# Fitting a minibinder to an anti-sigma factor antagonist

A binder at this site has to cover nonpolar surface without stranding the charges beside it. The target, an anti-sigma factor antagonist from Micromonosporaceae, presents valines, alanines and aromatic rings among acidic loop residues and helical arginines. Shielding the nonpolar groups from water is generally favorable, but burying a charge without a partner is costly.

Target sequence: MSMSVTVNVLMDGSTVVSVRGEIDHGNAATLRQDLVAAATQRRPSELRVDLGLVTFLDSAAVGALVGAQREAGAEGVRLVIHRASPFVHRQLRVAGVDQLLGAPAEPDPDHIAF

Starting minibinder, 83 residues: SVIEELKKKLEAVIKGEPNAIGEFIRFLSKALYEVDDEDEAEVLKFLFKRMTLLFEFGDSDEKGRKKIAEEFLKFLDEYEANQ

Predicted starting complex, target first:
Amino acid sequence: MSMSVTVNVLMDGSTVVSVRGEIDHGNAATLRQDLVAAATQRRPSELRVDLGLVTFLDSAAVGALVGAQREAGAEGVRLVIHRASPFVHRQLRVAGVDQLLGAPAEPDPDHIAF
Amino acid sequence: SVIEELKKKLEAVIKGEPNAIGEFIRFLSKALYEVDDEDEAEVLKFLFKRMTLLFEFGDSDEKGRKKIAEEFLKFLDEYEANQ
Repeated sequence: MSMSVTVNVLMDGSTVVSVRGEIDHGNAATLRQDLVAAATQRRPSELRVDLGLVTFLDSAAVGALVGAQREAGAEGVRLVIHRASPFVHRQLRVAGVDQLLGAPAEPDPDHIAF
Repeated sequence: SVIEELKKKLEAVIKGEPNAIGEFIRFLSKALYEVDDEDEAEVLKFLFKRMTLLFEFGDSDEKGRKKIAEEFLKFLDEYEANQ
């Protein structure tokens, strides 16, 4: 399963980690390590994880995201899911991990913001 | 059936087959997205949440995986008995 990750600092000073592809048991731990490293190295007030181009997410992936959020929070960094496809959004919702969902912006009908 | 396939994949975890846990949670995620029966959905949701917790703490050695797979098989057997 393939996954690519990019890190960008936005004009407002937030850090965005964009993920593309599938997040599963084979790569979830690597993603968690990348997120925690981004939080500890840059220490933004908010670390946004963009899952808009993620096509698959299993329980290993969700567990890794929750774990990364906890570790980032311990460093004073708020980690939230920035964007998600309807598939990813549903899996996060059924997993009961509402704490990954950031304060909502007004939603675009075709774009689910958390 | 979805339940029988889940049980087959859990048995592979107990046997220690390579990639068995990854195959189980991949199947579980797809089944959960596709499910339309309310009772079956609750079963899949329970398993998904339990696996999410296991991976959240990163404490999933082979012994722990086998233990949870055995618990899931017992749960699924009980579910089928009440259908």

The structures are computed, and every binding verdict is a prediction from a modelled interface, not a measurement. Each round edits the current lead, meaning the best binder so far, which at first is the starting design.

Round 1. The edit is F to Q at position 48, in helix 3, where the ring lies against target D58, S59, V62 and A95. Affinity is estimated to be far lower than the current lead's, and the edit is dropped. No reliable bound arrangement emerges, probably because a smaller, polar amide cannot replace the ring's packing.

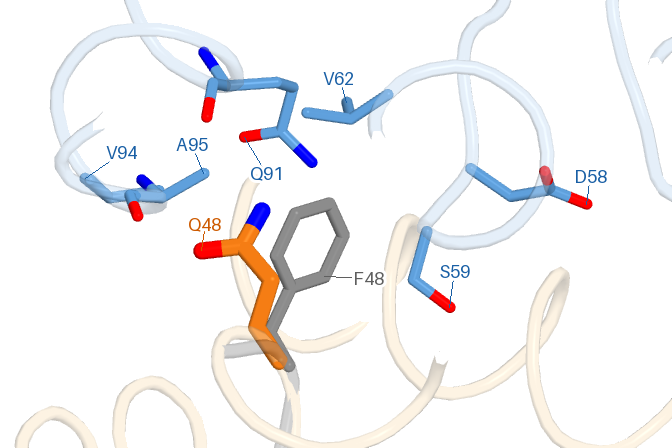
F to Q at position 48, overlaid on the earlier pose near target D58, S59, V62 and A95, with the old side chain gray, the new one orange and target residues blue. Only one of the repeated predictions is pictured each time, with dashes for its possible hydrogen bonds; only those that persist from model to model count as bonds in the text.

Round 2. R to M at position 26 comes with V to N at position 35. The helix 2 arginine forms salt bridges with target E22 and D24 and touches M1 and F56, while the loop valine grazes target R90. The pair is predicted to reduce affinity, so the current lead stays. Methionine keeps the packing without the salt bridges, and asparagine makes no lasting contact. Lost charge pairing is a plausible cause, though neither edit is tested alone.

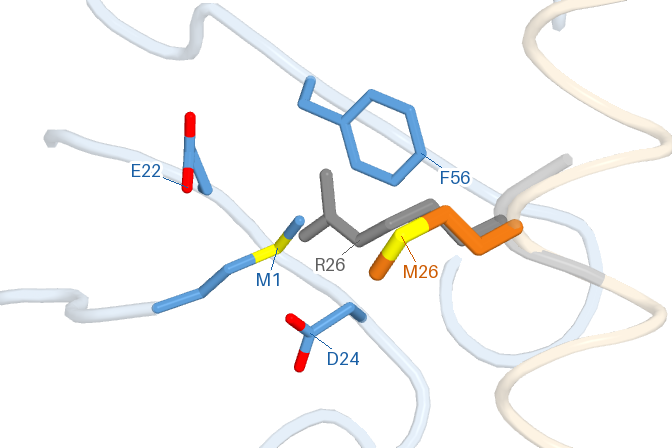
R to M at position 26, with target M1, E22, D24 and F56.

Round 3. I to R at position 25 changes a helix 2 residue that rests on target H25, D58 and A60. The variant is expected to bind far less avidly than the current lead and is set aside. Arginine keeps those neighbors and hydrogen bonds to target S59, but binder F55 loses target H25, and binder E56 loses target R32 and V66. The long, charged side chain may be displacing helix 3.

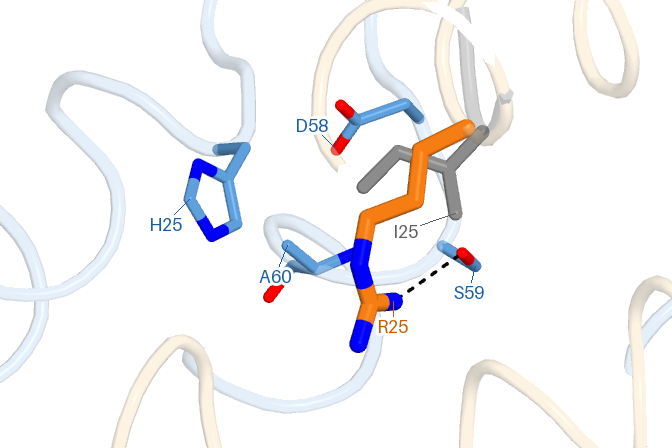
I to R at position 25, with target H25, D58, S59 and A60.

Round 4. Helix 2 takes K to V at position 30 and Y to K at position 33. The lysine leans on target F56, and the tyrosine meets target F87 and R90, with a backbone hydrogen bond to the latter. As modelled, the variant binds much less tightly than the current lead, and neither edit stays. Its placement is uncertain, and lost packing at either position could be responsible.

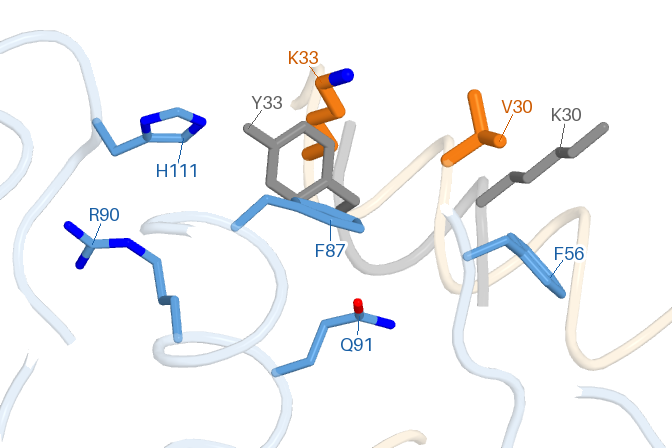
K to V at position 30 and Y to K at position 33, with target F56, F87 and R90.

Round 5. F to Y at position 55 adds a hydroxyl to a helix 3 ring that touches target H25 and A60. Predicted affinity is maintained, and the current lead is unchanged. Tyrosine keeps both contacts and hydrogen bonds to H25, while binder I25 loses target A60. The new bond may only repay the cost of taking the hydroxyl out of water.

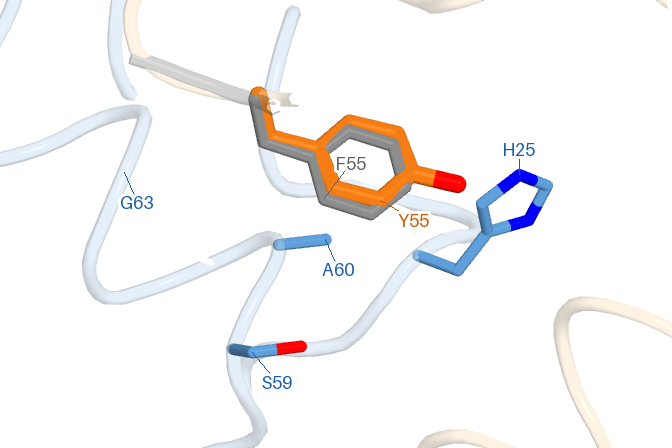
F to Y at position 55, with target H25, S59, A60 and G63.

Round 6. Helix 3 receives K to P at position 49 and E to Y at position 56. The lysine touches target A95. The glutamate lies over target G63 and V66, pairs with R70 and hydrogen bonds through its backbone to R32. Estimated affinity is far below the current lead's, and both edits are discarded. No dependable complex results. Proline may disrupt the helix, although the bulky tyrosine could also contribute.

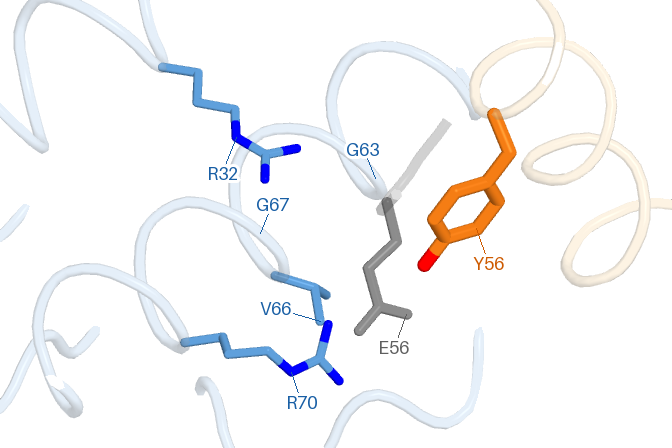
E to Y at position 56, overlaid on the earlier pose near target R32, G63, V66 and R70.

Round 7. R to F at position 26 replaces the arginine that pairs with target E22 and D24 and contacts M1 and F56. This is predicted to reduce affinity sharply, so the current lead keeps arginine. The variant cannot be placed with confidence. As round 2 also suggests, this acidic patch seems to favor a positive charge, and a rigid ring may fit less easily than methionine.

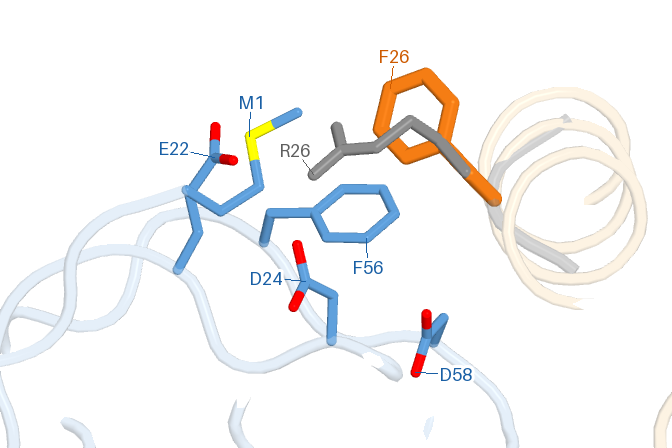
R to F at position 26, overlaid on the earlier pose near target M1, E22, D24 and F56.

Round 8. The edit is R to E at position 65, in helix 4, where arginine only brushes target H25. The variant is predicted to bind more avidly than the current lead and takes its place. Glutamate is just as marginal to the interface, so direct contacts do not explain the gain. Longer-range electrostatics or an effect on the binder's own fold might.

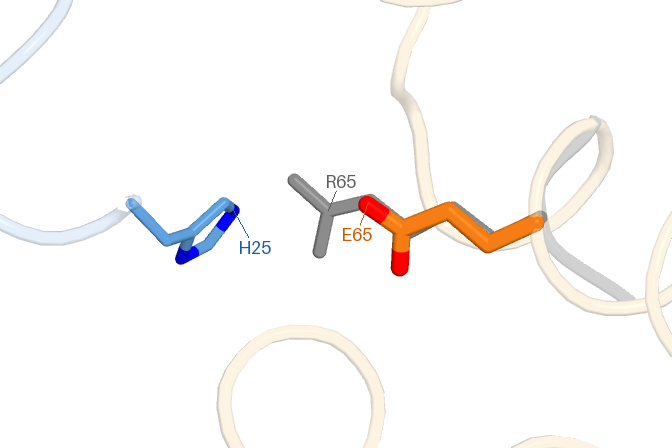
R to E at position 65, with target H25.

Round 9. F to M at position 55 exchanges the ring on target H25 and A60 for a flexible chain. By prediction, this variant binds less tightly than the current lead, and it is not kept. Methionine touches target S59 and A60 but leaves H25, and binder I25 and M51 also pick up S59. Since tyrosine is tolerated here, an aromatic face against the histidine appears to be what counts.

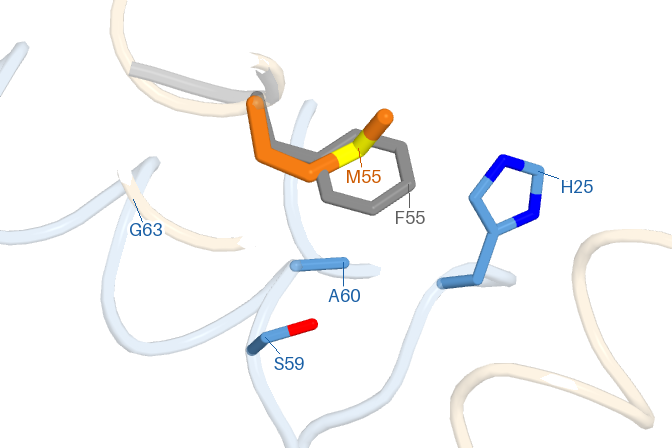
F to M at position 55, with target H25, S59, A60 and G63.

Round 10. S to G at position 29 accompanies K to E at position 63. The helix 2 serine nestles against target F56 and D58 and hydrogen bonds to Q91 and the L57 backbone, whereas the helix 4 lysine has no regular target partner. Computed affinity falls steeply, and the current lead stands. Glycine retains only a backbone hydrogen bond to Q91, binder F48 gains contact with that glutamine, and the glutamate stays unengaged. Lost serine bonds and a looser helix are likely causes, though the edits are not separated.

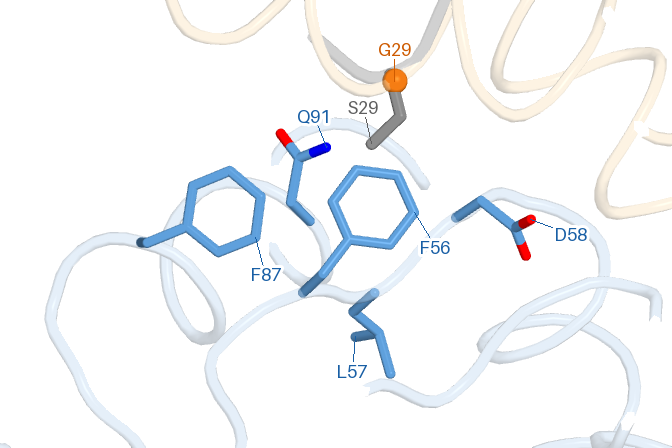
S to G at position 29, with target F56, L57, D58 and Q91.

Round 11. The edits are F to Y at position 48 and F to T at position 55. The first ring covers target D58, S59, V62 and A95, and the second H25 and A60. Affinity is estimated to be much lower than the current lead's, and the pair is dropped. Tyrosine trades target V62 for V94 and Q91, hydrogen bonding to the latter, while threonine leaves H25 and bonds to the S59 backbone. Binder S29 also loses its bond to target L57, and binder K45 loses target V94. The new polar contacts apparently cannot offset these losses, which could stem from either edit.

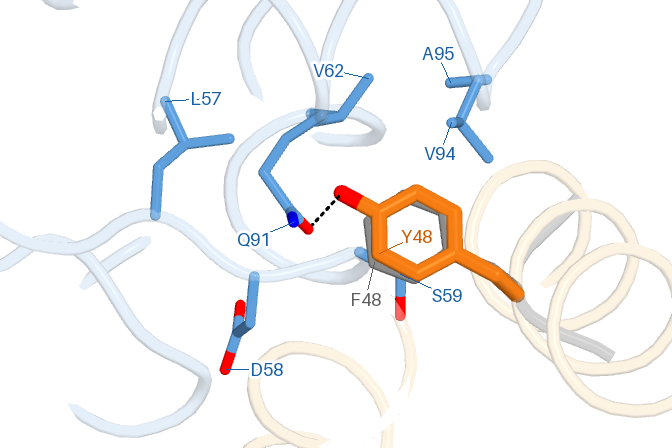
F to Y at position 48, with target D58, S59, V62, Q91, V94 and A95.

Round 12. I to L at position 25 joins A to F at position 41. The isoleucine contacts target H25, D58 and A60, and the helix 3 alanine has no consistent target contact. The pair is predicted to enhance affinity, and both edits enter the current lead. Leucine keeps H25 and D58, while phenylalanine reaches target V94. Extra nonpolar burial there could explain the gain, but leucine's share is unknown.

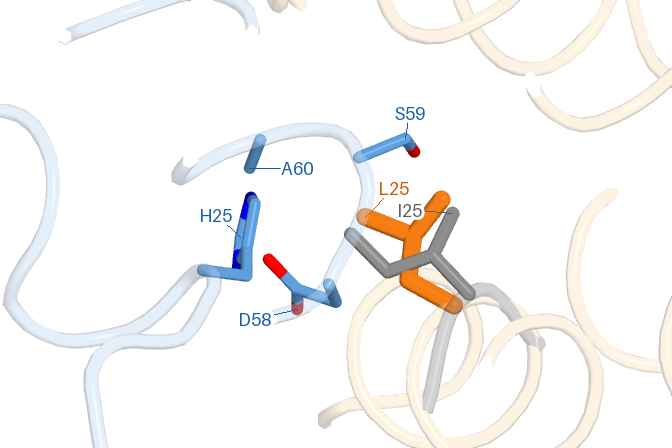
I to L at position 25, with target H25, D58, S59 and A60.

Round 13. F to W at position 57 enlarges a helix 3 ring lying against target R70. The variant is expected to bind about as well as the current lead and is not adopted. Tryptophan meets only the same arginine, so its extra surface probably goes unused.

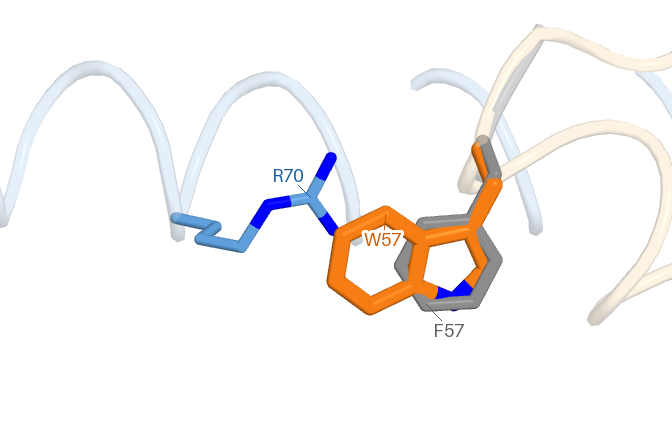
F to W at position 57, with target R70.

Round 14. Helix 3 takes F to W at position 48 and M to T at position 51. The phenylalanine sits on target D58, S59, V62 and A95, and the methionine skims S59. The modelled variant binds about as tightly as the current lead, which stays. Tryptophan exchanges target V62 for Q91 and V94 and hydrogen bonds to the Q91 backbone, while threonine bonds to S59. A larger aromatic seems to fit, at least alongside this threonine.

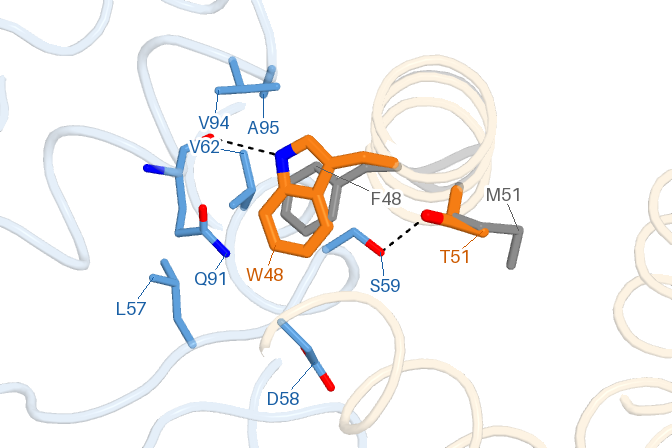
F to W at position 48 and M to T at position 51, with target S59, V62, Q91, V94 and A95.

Round 15. E to Q at position 56 neutralizes the glutamate that pairs with target R70, covers G63 and V66, and makes backbone hydrogen bonds to R32 and R70. Expected affinity holds level, and the current lead is retained. Glutamine keeps the packing and the R32 bond but loses both links to R70, suggesting that the salt bridge adds little.

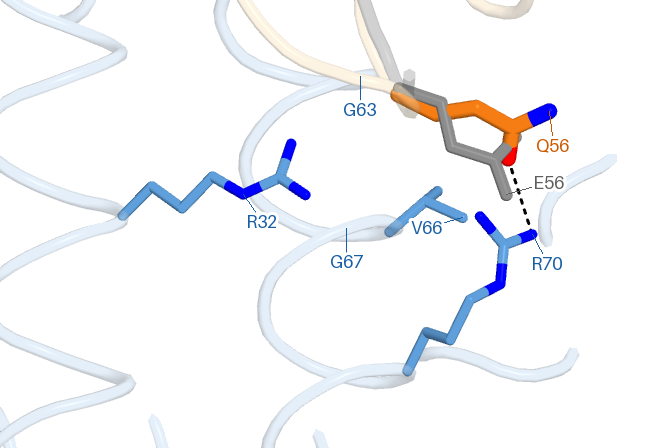
E to Q at position 56, with target R32, G63, V66 and R70.

Round 16. K to R at position 49 is paired with E to A at position 56. The lysine touches target A95, and the glutamate engages target R32, G63, V66 and R70. Affinity is estimated to be close to the current lead's, and neither edit is carried forward. Arginine adds hydrogen bonds to the backbone of target V94 and A95, and alanine keeps the glutamate's partners except R70. Binder F55 gains a backbone bond to target R32, and binder F57 reaches target V66. The charge at position 56 again looks dispensable, though these gains could mask a loss.

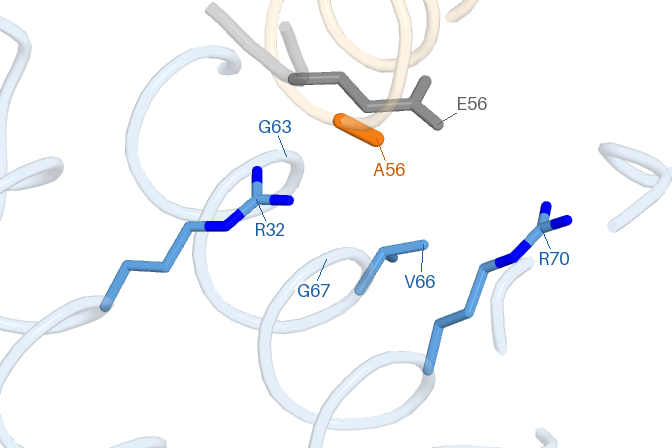
E to A at position 56, with target R32, G63, V66 and R70.

The best design overall comes from round 12 and is predicted to bind far better than the start, with a confidently modelled interface. It carries I to L at position 25, A to F at position 41 and R to E at position 65.

Final sequence: SVIEELKKKLEAVIKGEPNAIGEFLRFLSKALYEVDDEDEFEVLKFLFKRMTLLFEFGDSDEKGEKKIAEEFLKFLDEYEANQ

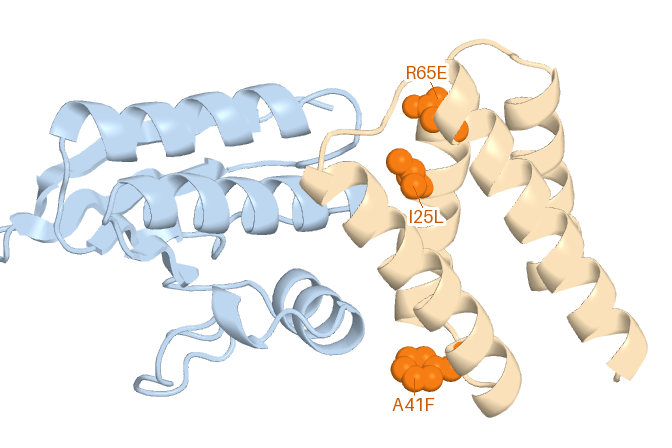
The final complex, with the target pale blue, the binder pale orange and side chains that differ from the start as orange spheres.

For this target, the predictions favor an interface built on binder helices 2 and 3. Helix 2 is best served by arginine at position 26 facing target E22 and D24, and probably by serine at position 29 bonding to target L57 and Q91. Binder K30 and Y33, tested only together, are worth keeping against target F56, F87 and R90. Helix 3 needs aromatic rings at position 48, near target S59 and A95, and at position 55, against target H25. Leucine at position 25 and phenylalanine at position 41 are favored as a pair, and glutamate is preferred to arginine at position 65 for reasons the contacts leave open.

Binder positions 56 and 57 allow some variation, and extra hydrogen bonds do not reliably raise predicted affinity. The predictions argue against arginine at position 25, a nonpolar residue at 26, and removing the ring at 48 or 55. Less certainly, because each comes with a second edit, they also disfavor glycine at 29 and proline at 49.